Editing a nanobody against a BrnT family toxin

The target is a BrnT family toxin from Cyanophyceae: MFPLQKEAEMVFFDPLAIHDLDPGCITEERFIAVGMGNMGSLLVVIYTLRGEVIRLISARRATKQERKTYEKGI

The starting nanobody, numbered sequentially rather than by an antibody scheme: EVQLVESGGGLVEAGGSLRLSCVASGLTSSVVLMAWFRQVPGQEREFVSHIIWSTGRAYYADSVKGRFTISRDNAKNAMYLQMNELKPDDTAVYYCAAFDPDLADISGGEFDLFWGQGTQVTVSS

In silico complex, binder last:
């Protein structure tokens, strides 16, 4: 339902994607994925475990610092 | 084929402890997290805890925080839930769930989870 959703879905197929808890959210369980979309952009995808599914919430392009973190895992 | 097999449930008195295990097979190296849910008959499944598979970082529902501890053993593809200070309200069927995006069905920005068959935990007062 959001503009980058299809590209964000492809992040979950990046074997080098980094997944962790979203430290900025205190009211629900949110996760962060940092990985490559299918258009060659490094994305930050926010998702949640809602009900009995994983639901993608939003996506944006990674910052320079987030890219450095991703590249260290390579 | 993905299979998640829970064990360790049983009957215990209030204040007691149980340790649940979930052994997984068929998941890929892309598994992101595993989780425990619980369900009382006639109610929806309730989140209990999850663990990020790559880092071991855990998160807990408020109702169990401080009493339950989730852990994993990557080499065995196993997840555990140590349940201490059990209360009658913890009585439920406990389910193991896994998120593996390489295997999961995806529709409309949602990935399905894989589920075990459950193990009964009964806490008597």
């Amino acid at each position: 339902m959001f503009p980058l959703q299809k590209e964000a879905e492809m992040v979950f197929f990046d074997p080098l994607a980094i997944h962790d808890l979203d430290p900025g959210c205190i009211t629900e369980e949110r996760f962060i994925a940092v990985g490559m979309g299918n258009m060659g952009s490094l994305l930050v995808v926010i998702y949640t475990l809602r009900g009995e599914v994983i639901r993608l919430i939003s996506a944006r392009r990674a910052t320079k610092q987030e890219r450095k973190t991703y590249e260290k895992g390579i | 084929e993905v299979q998640l097999v829970e064990s360790g449930g049983g009957l215990v008195e209030a204040g007691g402890s149980l340790r649940l295990s979930c052994v997984a097979s068929g998941l890929t190296s892309s598994v992101v997290l595993m989780a425990w849910f619980r369900q009382v008959p006639g109610q929806e499944r309730e989140f209990v805890s999850h663990i990020i598979w790559s880092t071991g970082r855990a998160y807990y529902a408020d109702s169990v925080k401080g009493r339950f501890t989730i852990s994993r053993d990557n080499a065995k593809n196993a997840m555990y839930l140590q349940m201490n200070e059990l209360k009658p309200d913890d009585t439920a069927v406990y389910y193991c769930a896994a998120f593996d995006p390489d295997l999961a069905d995806i529709s409309g920005g949602e990935f399905d989870l894989f589920w075990g068959q459950g193990t009964q935990v009964t806490v008597s007062s």

Every structure and binding outcome here is a computed prediction, and none has been measured.

1. If the binder carried T55I/F111W/L113F, would its predicted binding get stronger? Result: No, it would weaken relative to the starting design, which remains the current lead. In CDR3, W111 keeps the old phenylalanine's contacts and adds target E9, while F113 adds target V53. In CDR2, I55 loses a faint touch on target H19 and D20. Binder L33 and F37 also part from target F31 and L49, so the larger rings may disturb the fit nearby.

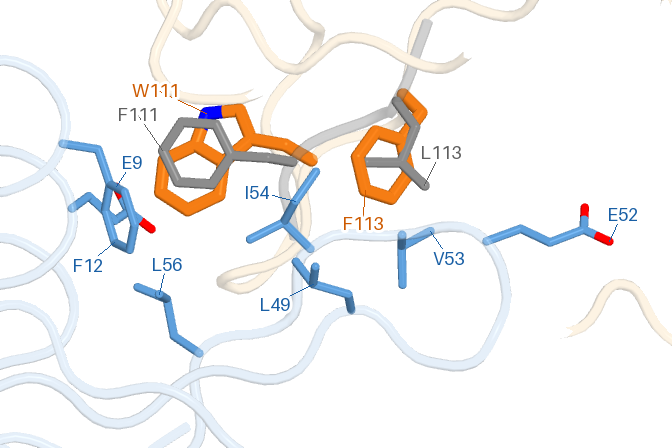
F111W and L113F beside target E9, F12, L49 and I54, with old side chains gray, new ones orange and target residues blue. The close-ups each come from a single predicted structure, whose polar contacts are dashed; only those that persist from model to model count as bonds in the text.

2. What happens to binding in the S54Y/Y59I/E110F variant? Result: It is predicted to fall sharply. In CDR3, F110 still lies against target V53 and R55, but cannot form the glutamate's salt bridge with R55. In CDR2, Y54 reaches target P15 and L16, and I59 trades target E29 for H19 and D20. The binder shifts on the target. The lost charge pair is a plausible cause, though the edits cannot be separated.

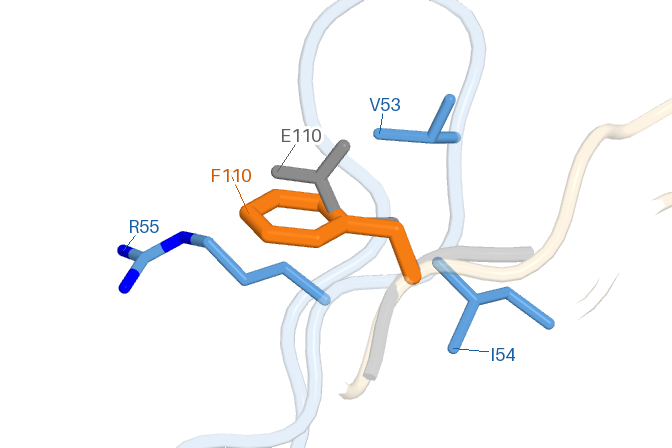
E110F with target V53, I54 and R55.

3. Following G109H, how does the binder compare with the current lead? Result: It is expected to bind worse. This CDR3 glycine makes backbone hydrogen bonds to target E9 and L56. Histidine keeps the L56 bond, touches target M1 and hydrogen-bonds to Q5, but gives up the E9 bond. Glycine may let the loop adopt a shape that a side chain hinders, even one that finds partners of its own.

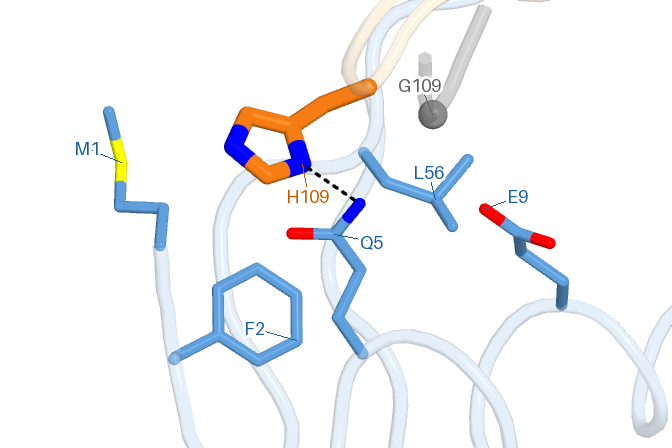
G109H with target M1, Q5, E9 and L56.

4. How does the A35M/S54V/Y59F variant bind compared with the current lead? Result: In the model, it binds about as well, and the lead is unchanged. M35 in CDR1 now rests against target L49, while binder L113 loses that contact. V54 makes no lasting contact. F59 meets target L21 and E29 just as tyrosine does, suggesting that the ring matters more here than its hydroxyl.

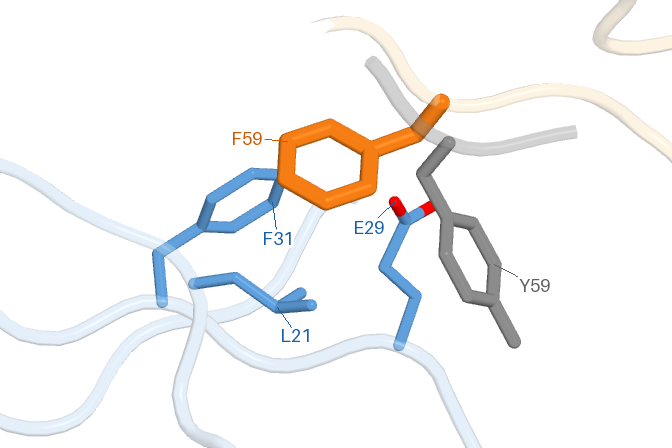
Y59F with target L21, E29 and F31.

5. Is this a worse binder after G109L/F111N/D112E? Result: Yes, it is predicted to be much worse. No reliable complex emerges, so the new contacts are unknown. All the edits fall in the CDR3 stretch that hydrogen-bonds to the backbone of target I54 and L56. Replacing its glycine and putting polar asparagine against hydrophobic target F12, I54 and L56 could each be costly. Binder D112 only grazes the target beforehand.

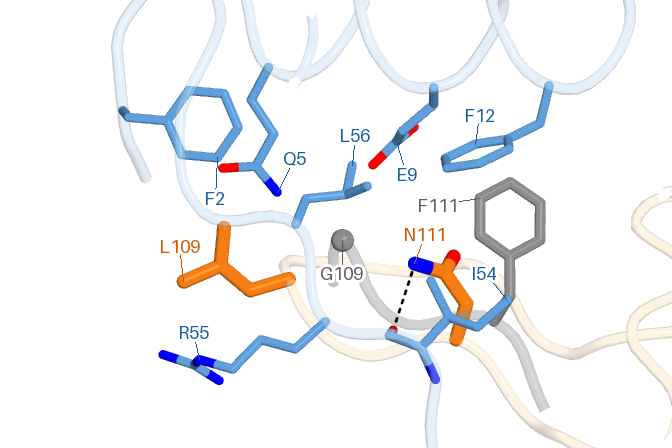
G109L and F111N with target E9, F12, I54 and L56.

6. What is the binding outcome of I106L? Result: Improved predicted binding, and this variant becomes the current lead. Both isoleucine and leucine at this CDR3 position lean on E9 in a target helix, so the contacts do not explain the gain. Leucine branches farther from the backbone, which may suit the loop's shape better.

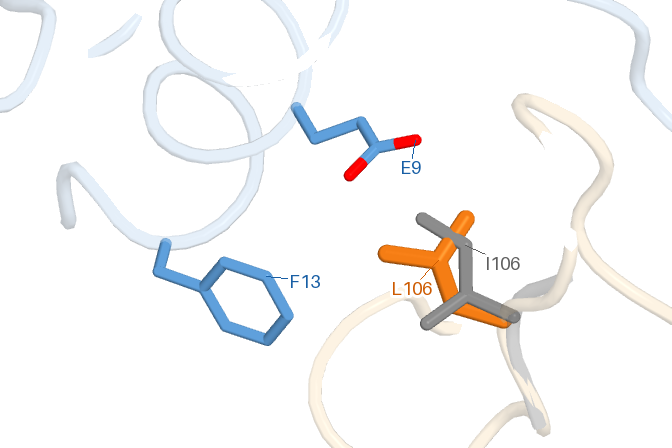
I106L with target E9 and F13.

7. If the binder carried D105Y/L106I/F111L, would its predicted binding get stronger? Result: No, it would weaken greatly. Neither residue at binder position 105 engages the target. I106 undoes the previous gain's edit, although it now touches target F13 as well as E9. L111 keeps the phenylalanine's partners, target F12, I54 and L56, but may fill the space between them less well. Binder D62 also ends up near target E29, pairing like charges.

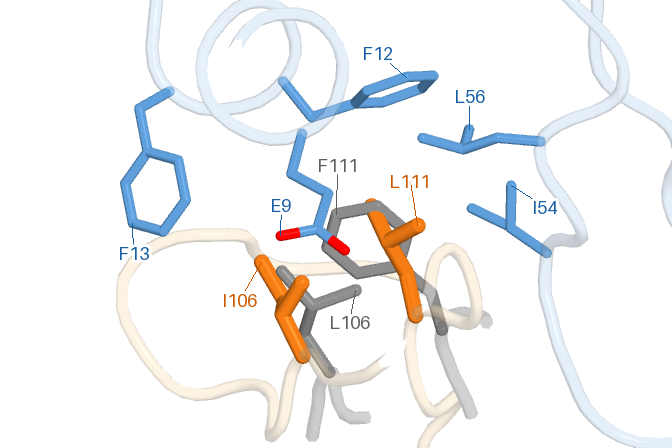
F111L and L106I with target E9, F12, F13, I54 and L56.

8. What happens to binding in the F99D variant? Result: It likely drops steeply. In the current lead, this CDR3 phenylalanine lies against target F12 and I54. With aspartate, the model cannot place the binder with confidence. A short, charged side chain probably leaves that hydrophobic patch poorly covered and is costly to pull out of water.

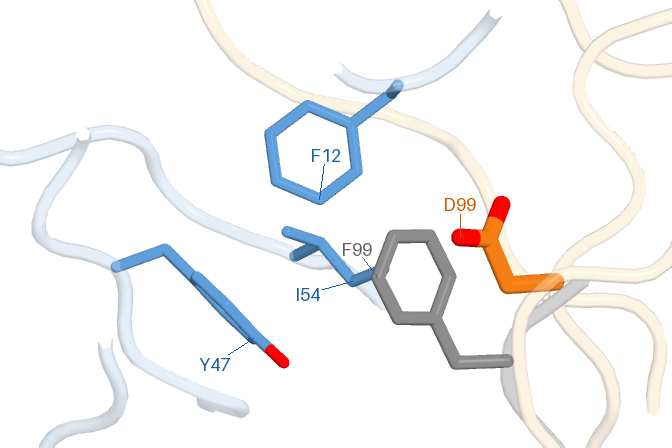
F99D with target F12, Y47 and I54.

9. Following T55S, how does the binder compare with the current lead? Result: It is expected to bind comparably, and the edit is not kept. This CDR2 threonine only brushes target H19 and D20, and serine brushes D20 alone. The position is at the fringe of the interface, where losing a methyl group seems to matter little.

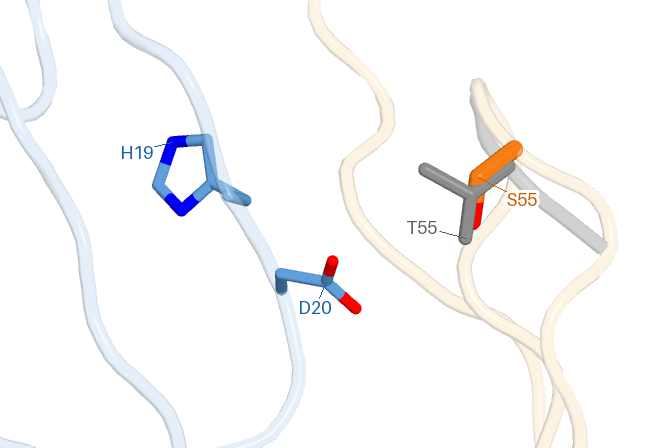
T55S with target H19 and D20.

10. How does the L33F/F99L/G108D variant bind compared with the current lead? Result: It binds more weakly in the model. In CDR1, F33 leaves target F31 for L49 and I54. In CDR3, L99 still covers target F12 and I54, and D108 gains a hydrogen bond to target Q5. Binder F111, however, no longer presses on I54. Rearranging the hydrophobic centre may cost more than the new bond returns.

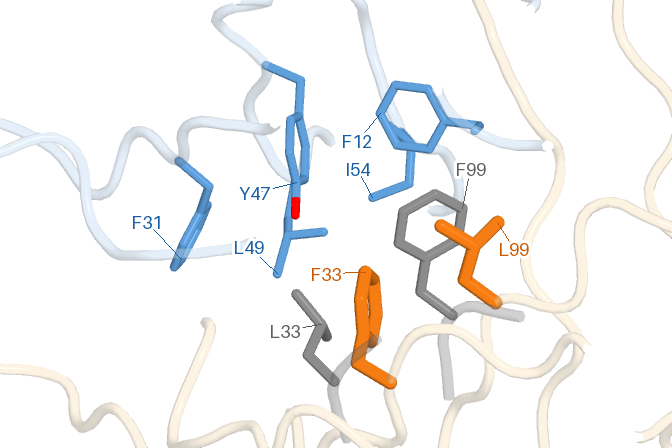
F99L and L33F with target F12, F31, L49 and I54.

11. Is this a worse binder after L113F alone? Result: Yes, it is predicted to bind worse. Phenylalanine keeps the leucine's contacts with target L49, E52 and I54 and adds V53, but framework residue F37 of the binder loses L49. The same loss appears in variant 1, which also carries L113F. The ring seems too bulky for this spot, gaining a contact at a neighbour's expense.

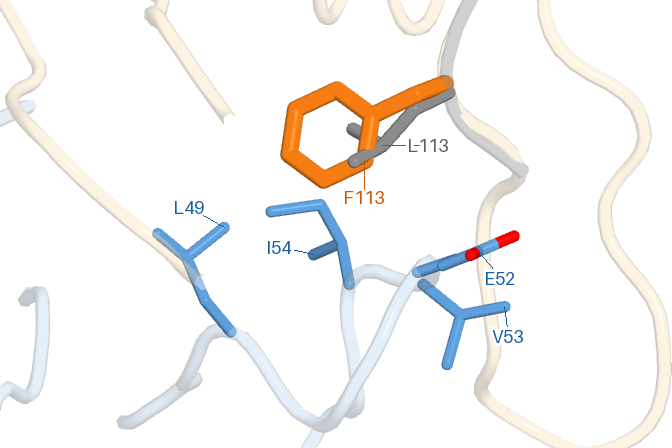
L113F with target L49, E52, V53 and I54.

12. What is the binding outcome of A35L/D102Y/L113T? Result: Improved predicted binding, so these edits join I106L in the current lead. In CDR3, D102 only skims target F12 and F13, whereas Y102 lies against F13 and hydrogen-bonds to its backbone, a natural fit for a ring with a hydroxyl. T113 gives up target L49 and I54 but forms hydrogen bonds with the backbone of E52. L35, like alanine, hardly reaches target L49. This variant alone cannot apportion the credit.

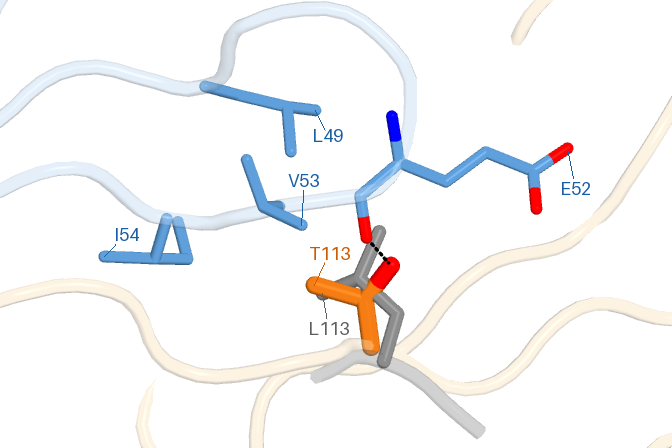
L113T with target L49, E52, V53 and I54.

13. If the binder carried F111I, would its predicted binding get stronger? Result: No, it would weaken severely. In the current lead, F111 nestles among target F12, F13, I54 and L56 while its backbone bonds to I54. Isoleucine yields no dependable pose. Hydrophobicity alone is evidently not enough. Since the variants with tryptophan, asparagine and leucine also fare worse, albeit with other edits, the site appears to favor phenylalanine's size and flat shape.

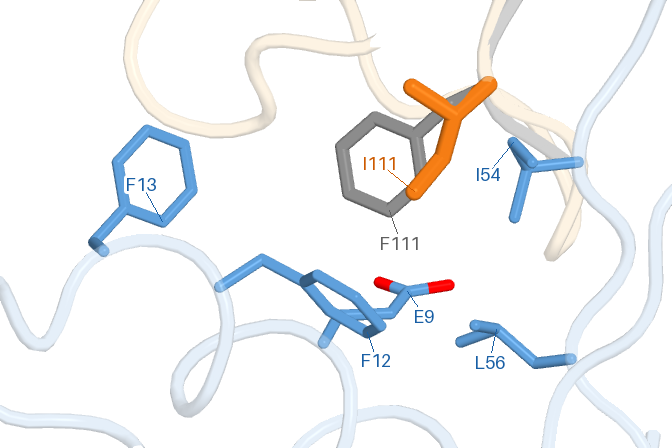
F111I with target F12, F13, I54 and L56.

14. What happens to binding in the I52S variant? Result: It likely goes down a long way. This CDR2 isoleucine sits against target H19 and D20. Serine loses that packing and instead hydrogen-bonds to the backbone of H19. The bond apparently cannot replace the close fit of a larger nonpolar side chain, even beside polar target residues.

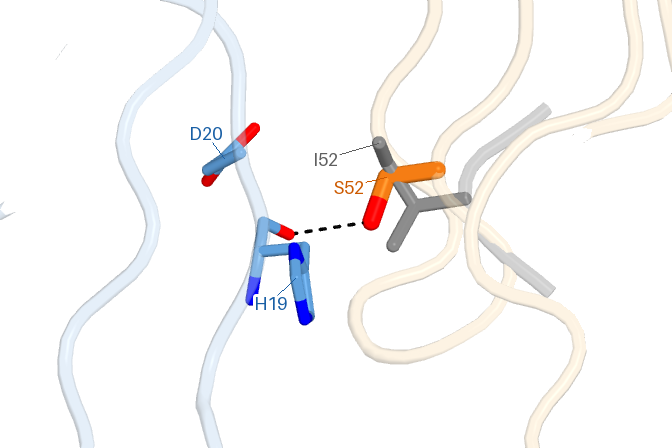
I52S with target H19 and D20.

15. Following Y59R, how does the binder compare with the current lead? Result: It is expected to bind far worse. In the lead, Y59 now hydrogen-bonds to target D20 and rests on L21. Arginine forms a salt bridge with D20 but leaves L21, and binder R45 loses its salt bridge with target E52. Binder R57 already pairs with D20 in the lead, so another positive charge may offer little in exchange for the ring.

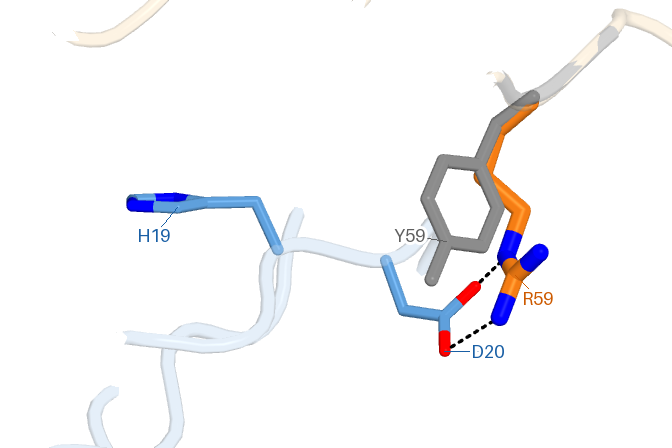
Y59R with target H19 and D20, the old binder laid onto the new pose.

16. How does the Y59M/Y102G/D112L variant bind compared with the current lead? Result: It binds much more weakly in the model. M59 touches target D20 but loses both the hydrogen bond and the contact with L21. G102 gives up the tyrosine's hold on target F13. L112, like aspartate, only grazes target E52 and V53. The missing tyrosines are the likelier cause, though their shares are unknown.

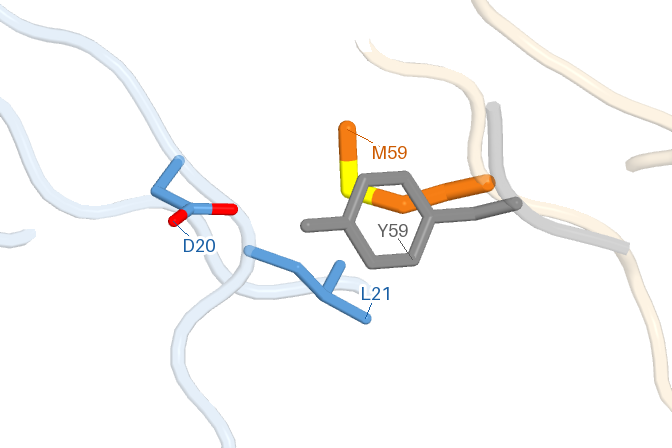
Y59M with target D20 and L21.

17. Is this a worse binder after L35K/R57N/E110W? Result: Yes, it is predicted to be far worse, with no trustworthy arrangement of the complex. R57N removes the charge that pairs with target D20, and E110W removes the one that pairs with target R55. L35K puts a charge near hydrophobic target L49. Any of these could account for the loss.

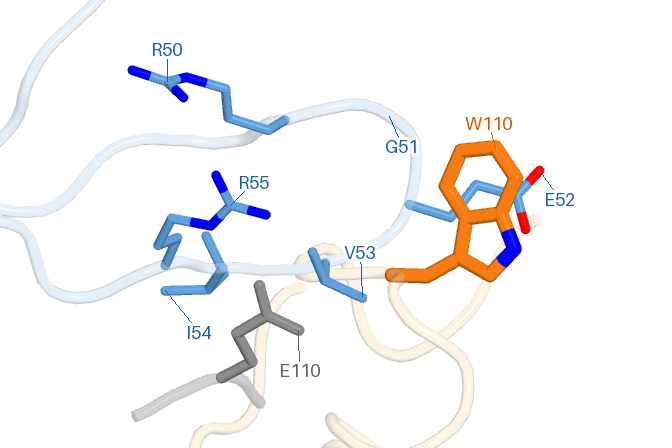
E110W with target E52, V53, I54 and R55, the variant laid onto the earlier design's pose.

18. What is the binding outcome of T113L? Result: Essentially unchanged predicted binding, and T113 stays. Leucine loses the hydrogen bonds to target E52 but regains contact with I54, while binder L35 and F47 settle against target L49. Either residue seems to serve. This reversal suggests that the gain in variant 12 owes more to D102Y or A35L, with the contacts pointing to D102Y.

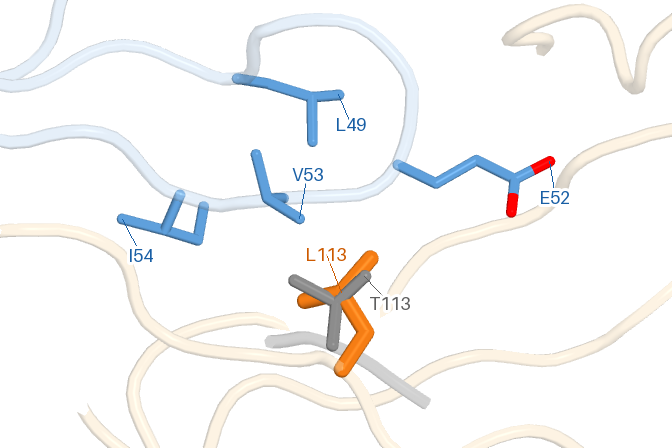
T113L with target L49, E52, V53 and I54.

19. If the binder carried Y59S/L106I/G109Y, would its predicted binding get stronger? Result: No, it would weaken substantially. S59 has no lasting contact with the target, and I106 moves from target E9 to F13. Y109 reaches target M1 and Q5 and keeps the backbone bond to L56, but loses the one to E9, as histidine does in variant 3. Each edit removes a feature that earlier variants suggest is useful.

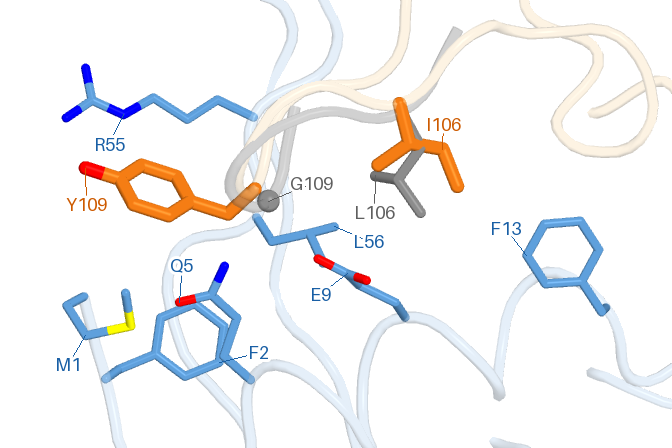
G109Y and L106I with target M1, Q5, E9, F13 and L56.

The best design overall is variant 12, carrying A35L/D102Y/I106L/L113T relative to the start. It is predicted to bind far better than the starting nanobody, with a confidently modelled interface.

Its sequence is: EVQLVESGGGLVEAGGSLRLSCVASGLTSSVVLMLWFRQVPGQEREFVSHIIWSTGRAYYADSVKGRFTISRDNAKNAMYLQMNELKPDDTAVYYCAAFDPYLADLSGGEFDTFWGQGTQVTVSS

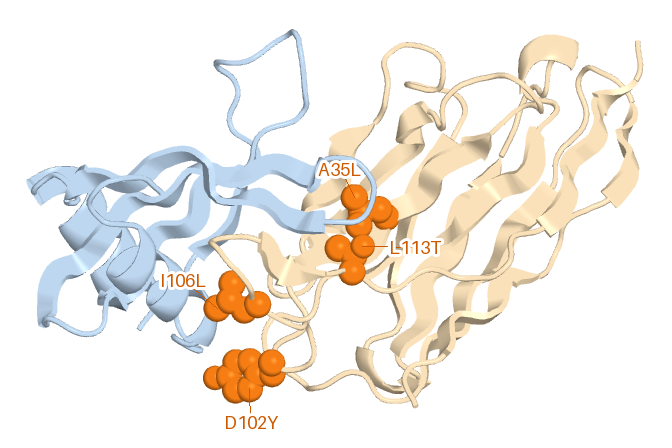
The whole final complex, with the target pale blue, the binder pale orange and the side chains that differ from the start as orange spheres.

Against this target, the predictions favor a CDR3 that bonds to the strand backbone at target I54 and L56 and covers the hydrophobic patch around target F12, F13 and I54. That calls for phenylalanine at binder positions 99 and 111 and glycine at 109. Leucine is preferred to isoleucine at 106, and tyrosine at 102 looks useful against target F13, though it is never tested alone. Position 113 accepts threonine or leucine.

In CDR2, the predictions favor a nonpolar side chain such as isoleucine at 52, against target H19 and D20, and an aromatic ring at 59, against target L21. The salt bridges from binder R57 to target D20 and from binder E110 to target R55 look worth keeping, although they are only removed alongside other edits.

The changes to avoid are a charge at 99, a substitute for the phenylalanine at 111, a large side chain at 109, a ring at 113, serine at 52 and loss of the ring at 59. In these models, a new hydrogen bond or salt bridge seldom makes up for disturbed packing.